# Editing a minibinder against a Rhodobacterales thioesterase

The target was a thioesterase from Rhodobacterales: MEVSDNISESPVEEVSKDWIDYNGHMNVAYYTFAFDRAIDFFLETKLGIGPTHVKNENQGPYSLQANYHYLQELKLGDKFNTKIFIIDADKKRIHLALEMLSFLSRAKVAICETVLINVDLNCRKSTEYPAWAQKKIFEYKNACHGLALPKEIGKPITLKK

The starting design was a 70-residue minibinder: GDSGEINAARIRPDGKLVLQVQIIDPDDPDADYRRRYRPVFFVTFPPDIDPARLPEYEAQAKAAALERYQ

The binder's third strand paired with the target's N-terminal segment at Glu2 and Ser4. Its first two strands lay against target Val12 and Phe103, and its first helix met the target helix bearing Arg37 and Glu44. All structures and changes in binding described here were computed, and none was confirmed by measurement.

## 1. D2Y

Variant D2Y was predicted to bind about as well as the starting design, which remained the current lead. Neither aspartate nor tyrosine at this loop position touched the target steadily, and the contacts that appeared elsewhere brought no net benefit.

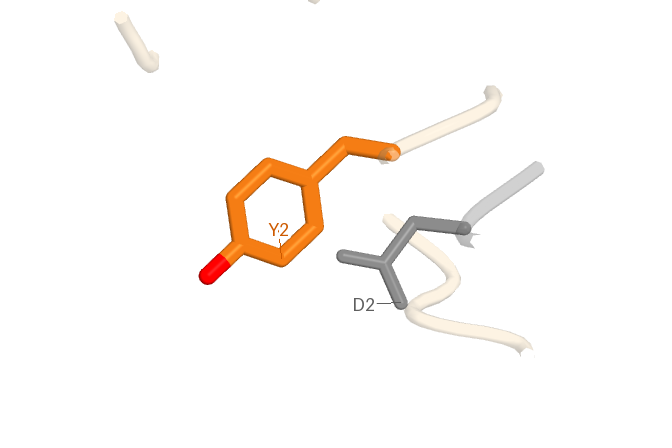
D2Y, with no target residue near enough to draw; close-ups show old side chains in gray, new ones in orange and target residues in blue. Each close-up shows one of several predicted models, with close polar atoms joined by dashes; the text goes by what most predictions agree on, which may be fewer bonds.

## 2. R36V and F45K

Against the current lead, the R36V/F45K variant was expected to bind far more weakly. It could not be docked reliably. Valine removed a positive charge near target Arg37, but lysine replaced a ring that had rested on target Met1. Either edit could have been responsible.

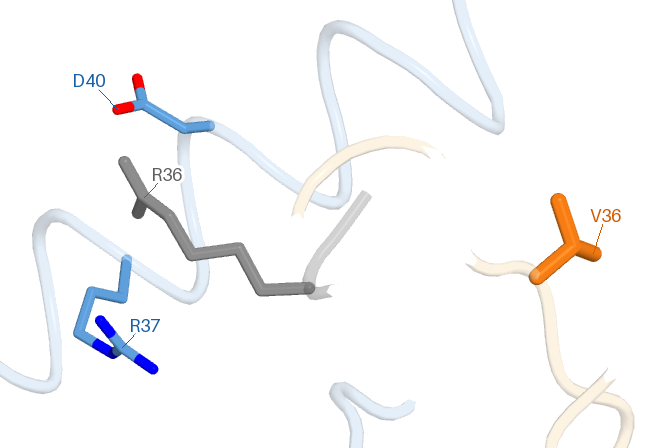
R36V, overlaid on the earlier pose, with target Arg37 and Asp40.

## 3. D2Y and F42Y

The pair D2Y/F42Y outperformed the current lead in prediction and replaced it. Like phenylalanine, binder Tyr42 paired its backbone with target Ser4 and lay against Glu9, but its hydroxyl added hydrogen bonds to target Glu9 and Asn81. Since D2Y alone had been neutral, F42Y probably supplied the gain.

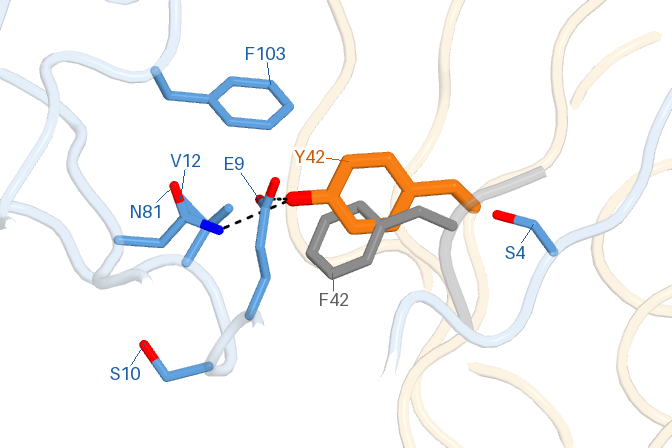
F42Y with target Ser4, Glu9 and Asn81.

## 4. Q20M and R38M

For complex formation, the predicted consequence of Q20M/R38M was a large loss. Binder Gln20 had hydrogen-bonded to the backbone of target Ser10 and Val12. Methionine, lacking an amide, offered only packing against Val12 and Phe103. Binder position 38 remained peripheral, making the lost bonds the likelier cause.

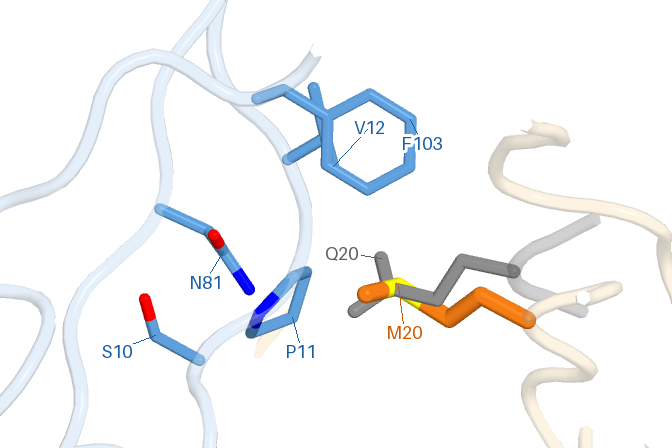
Q20M with target Ser10, Val12 and Phe103.

## 5. A8R

Variant A8R was modelled as a severely compromised binder. Binder Ala8, on the first strand, had fitted against target Val12 and Phe103. Arginine left the placement uncertain, suggesting that this nonpolar spot could not accommodate a long, charged side chain.

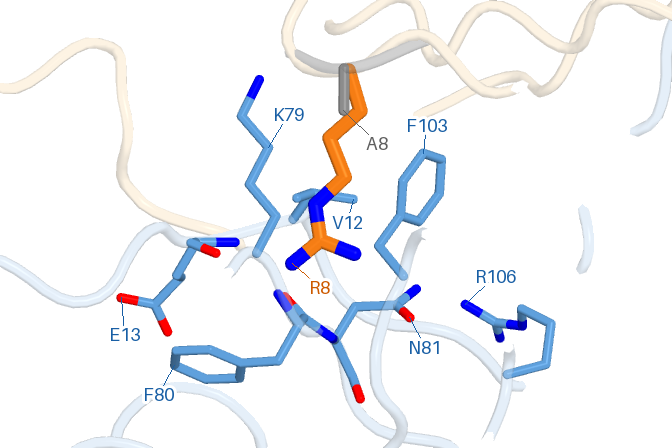
A8R, overlaid on the earlier pose, with target Val12 and Phe103.

## 6. F41I and Y42N

Compared with the current lead, F41I/Y42N was predicted to bind far more weakly. Binder Phe41 had covered target Val3 and Asp5, whereas isoleucine only grazed Val3 and Ser4. Binder Asn42 kept the strand pairing and a hydrogen bond to Glu9, but lost the Glu9 packing and the Asn81 bond. Removing both rings probably left too little surface in contact.

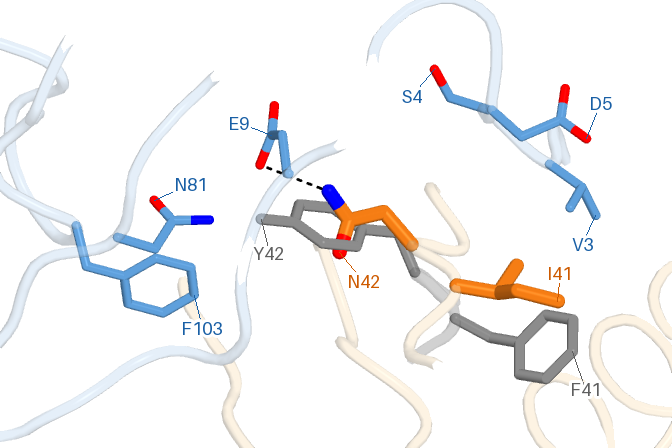
F41I and Y42N with target Val3, Asp5, Glu9 and Asn81.

## 7. A8Y

The edit A8Y fell far short of the current lead in prediction, and no dependable complex emerged. Tyrosine is uncharged, so bulk was the simplest explanation shared with arginine: alanine's methyl group apparently filled the space beside target Val12 and Phe103.

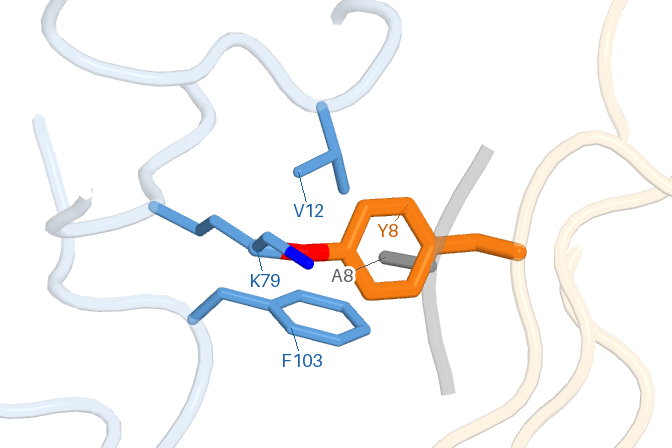
A8Y with target Val12, Lys79 and Phe103.

## 8. N7V and A8V

The computed effect of N7V/A8V was a large loss of binding. The binder had no well-defined position. Its Asn7 had only brushed target Pro11 and Val12, so crowding by even valine at position 8 was plausible, although the edits were not separated.

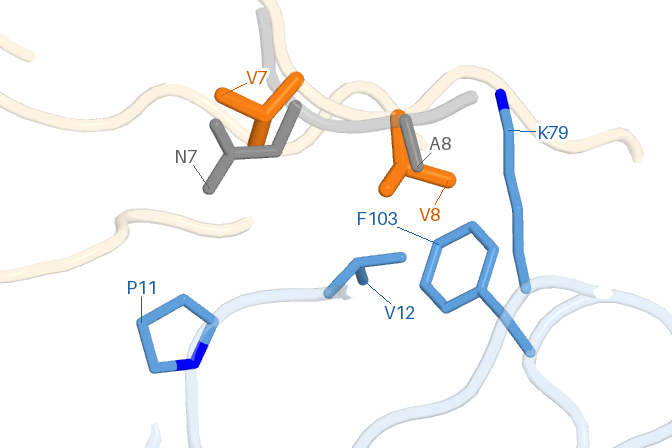
N7V and A8V, overlaid on the earlier pose, with target Pro11, Val12 and Phe103.

## 9. N7D and F41N

Variant N7D/F41N was predicted to be a much poorer binder, with no reliable docking. Binder Asp7 introduced a charge near target Pro11 and Val12, while Asn41 removed the ring covering target Val3. Both edits plausibly suited these nonpolar neighbours badly.

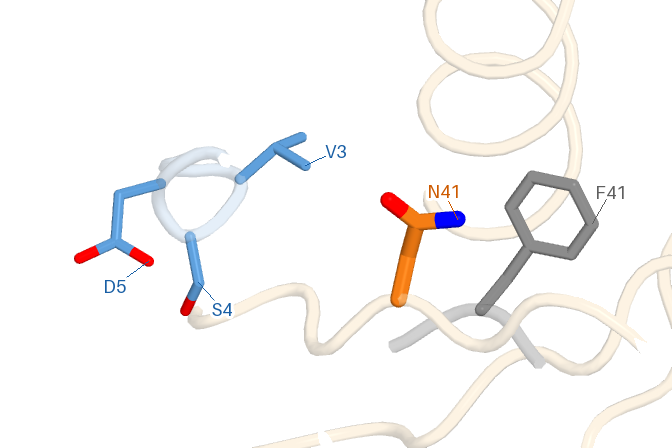
F41N with target Val3, Ser4 and Asp5.

## 10. R10L and Q60M

The R10L/Q60M variant and the current lead were expected to bind about equally, so neither edit was kept. Binder Leu10 retained packing on target Phe103 and Leu104 without arginine's like charge beside Arg106, and Met60 settled against target Met1. However, binder Arg12 now approached Arg106, and binder Gln20 lost its bond to Ser10. These changes may have cancelled out.

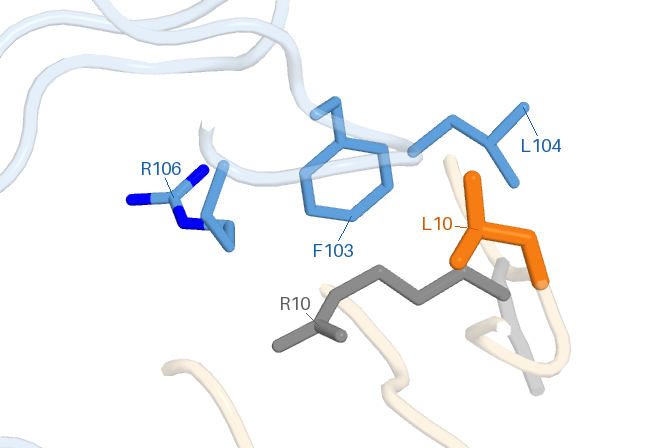
R10L with target Phe103, Leu104 and Arg106.

## 11. R38M

Alone, R38M surpassed the current lead in predicted binding and was carried forward. Both side chains at this loop position merely skimmed target Phe41 and Thr45, so the contacts did not explain the gain. The result did point to Q20M as the damaging edit in variant 4.

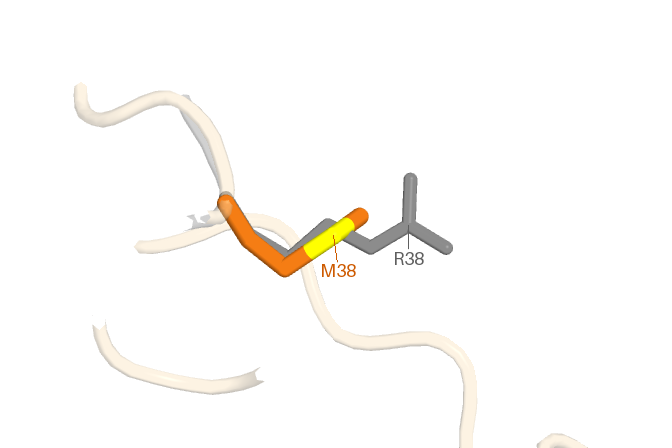
R38M, with no target residue near enough to draw.

## 12. Q22W and T44W

The modelled consequence of Q22W/T44W was a large loss, with the binder's placement unresolved. Binder Gln22 had rested on target Pro11, and Thr44 had paired its backbone with target Glu2. A bulky indole on either strand might have obstructed this close approach.

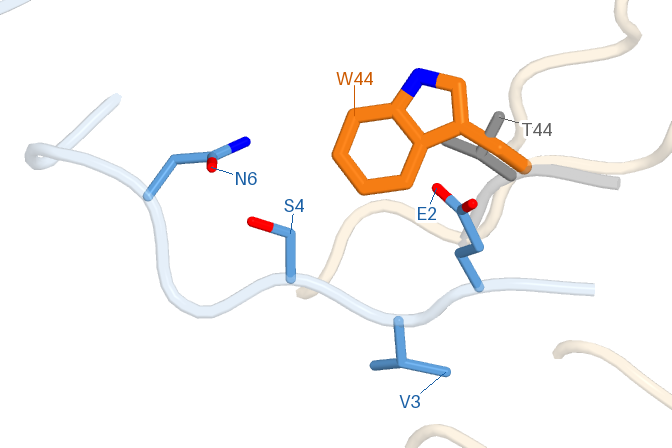
T44W with target Glu2, Val3 and Ser4.

## 13. Q20T and Y37H

Variant Q20T/Y37H behaved in prediction as a far weaker binder and gave no trustworthy complex. Threonine was probably too short to reproduce binder Gln20's bonds to the target backbone. Histidine also shrank the ring that binder Tyr37 had laid against target Asp40, Glu44 and Pro51. Their separate costs remained unknown.

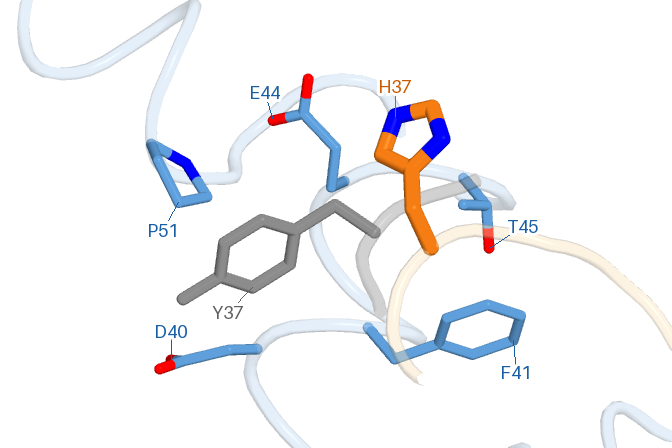
Y37H with target Asp40, Glu44 and Pro51.

## 14. Q20E and Y42N

Relative to the current lead, Q20E/Y42N was computed to bind much more weakly. Its docking was uncertain. Glutamate matches glutamine in shape but cannot normally donate a hydrogen bond to a backbone carbonyl. Asparagine again removed binder Tyr42's ring, so Glu20 could not be blamed alone.

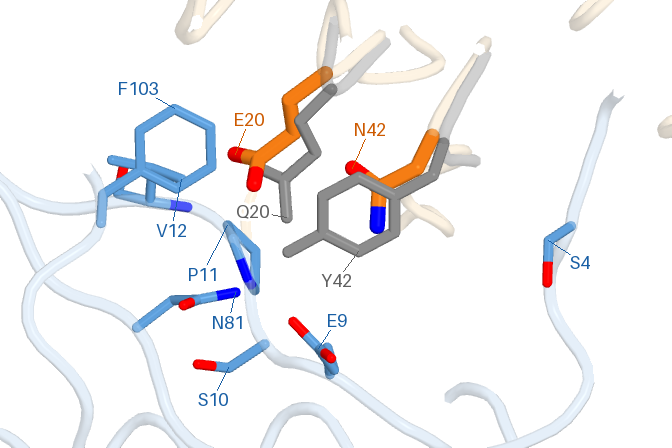
Q20E and Y42N, overlaid on the earlier pose, with target Glu9, Ser10, Val12 and Asn81.

## 15. S3R and R36W

The pair S3R/R36W was predicted to outperform the current lead and took its place. Binder Arg36, in the first helix, had placed a like charge beside target Arg37. Tryptophan removed it, packed against target Pro11, Glu13, Arg37 and Phe41, and hydrogen-bonded to the Arg37 backbone. Binder position 3 made no steady contact before or after, so Trp36 was the likelier contributor, though it was not tested alone.

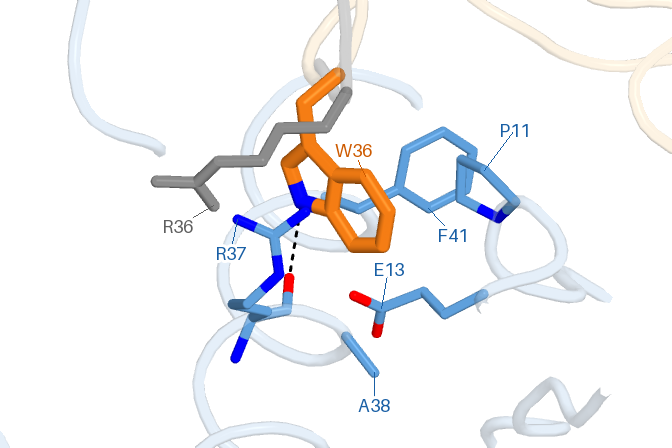
R36W with target Pro11, Glu13, Arg37 and Phe41.

## 16. Y42N

By itself, Y42N brought a large predicted loss, and the binder could no longer be placed with confidence. Asparagine was probably too short to both cover target Glu9 and reach Asn81. This edit could have been enough to account for variants 6 and 14, leaving their other edits unresolved.

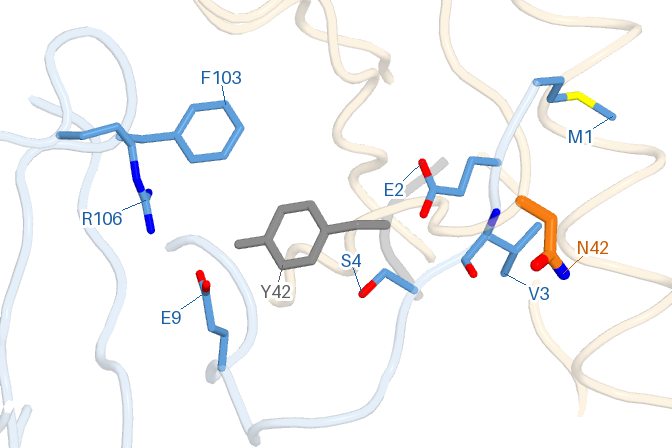
Y42N, overlaid on the earlier pose, with target Ser4, Glu9 and Phe103.

## 17. Q20V and Q22R

Variant Q20V/Q22R was modelled as a greatly weakened binder. Binder Val20 touched target Phe103 but could not hydrogen-bond to Ser10 and Val12, and binder Tyr42 lost its bond to Glu9. New bonds to the target backbone from binder Asn7 and Tyr42 apparently did not compensate. Position 22 only grazed Pro11 with either side chain, again implicating the loss of Gln20.

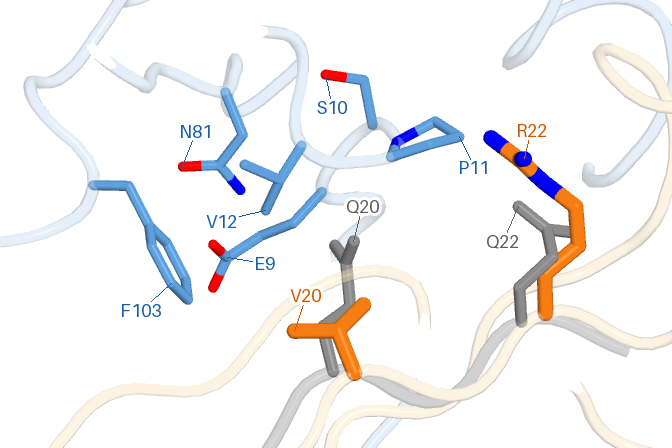
Q20V and Q22R with target Ser10, Pro11, Val12 and Phe103.

## 18. Y42Q

The Y42Q variant was expected to bind more weakly than the current lead, though the drop was smaller than with asparagine. Binder Gln42 preserved the pairing with target Ser4 and the packing on Glu9, but lost the hydrogen bonds to Glu9 and Asn81. Its extra length seemingly replaced part of the ring's contribution.

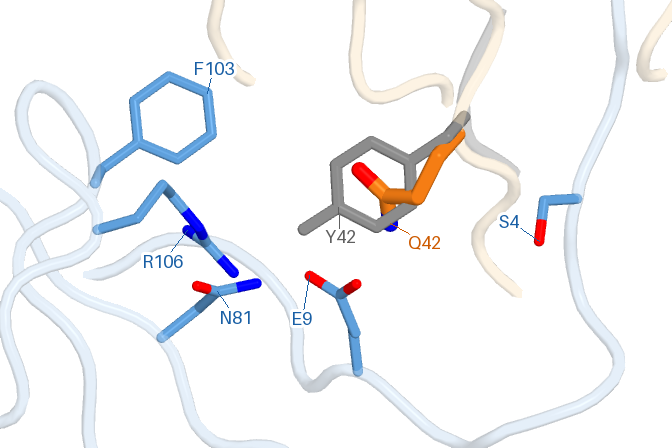
Y42Q with target Ser4, Glu9 and Asn81.

## 19. W36R and Y69F

The pair W36R/Y69F underperformed the current lead in prediction. Binder Arg36 restored the like charge beside target Arg37 and gave up tryptophan's broad packing and hydrogen bond. Binder position 69 had no steady target contact either way, so the result supported a role for Trp36 without isolating it.

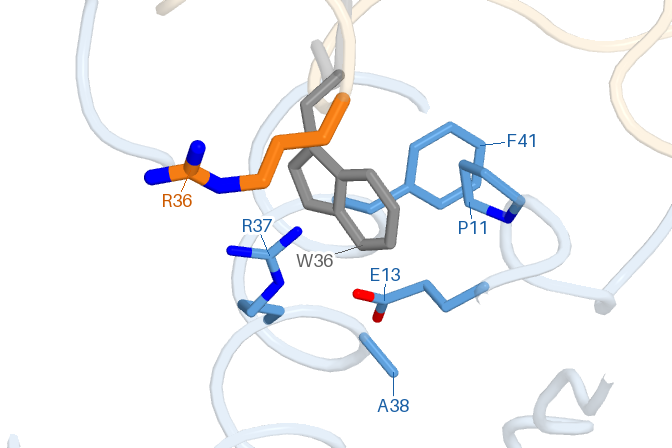
W36R with target Pro11, Glu13, Arg37 and Phe41.

## What the predictions favored

Variant 15 was the best design overall. It carried D2Y, S3R, R36W, R38M and F42Y, had a confidently modelled interface, and was predicted to bind far better than the starting design.

Its sequence was: GYRGEINAARIRPDGKLVLQVQIIDPDDPDADYRRWYMPVFYVTFPPDIDPARLPEYEAQAKAAALERYQ

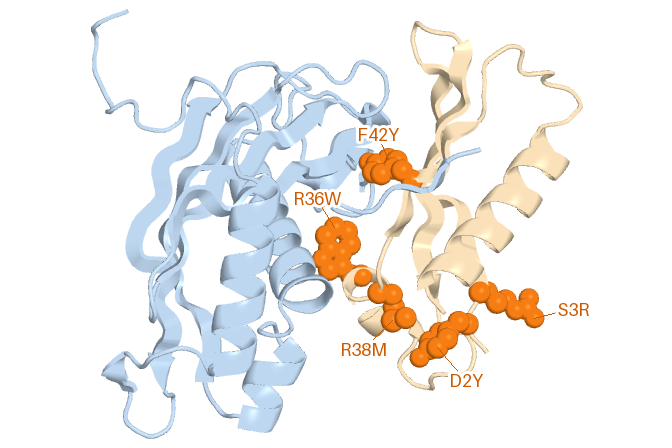
The final complex, with the target in pale blue, the binder in pale orange and side chains differing from the start as orange spheres.

The predictions favored a binder strand paired with target Glu2 and Ser4, carrying tyrosine at position 42 to cover Glu9 and hydrogen-bond to Glu9 and Asn81. They also favored a very small side chain at binder position 8, beside target Val12 and Phe103, and glutamine at position 20 to engage the Ser10 and Val12 backbone. Tryptophan appeared preferable to arginine at binder position 36, facing target Arg37, while methionine helped at position 38 for reasons the contacts did not reveal.

Binder Tyr37, Phe41 and Phe45 supplied further aromatic packing, although none was edited alone, and binder Arg68 formed a salt bridge with target Asp5. The changes to avoid, on these predictions, were added bulk at position 8, loss of the amide at position 20, a smaller polar side chain at position 42 and, less certainly, positive charge at position 36.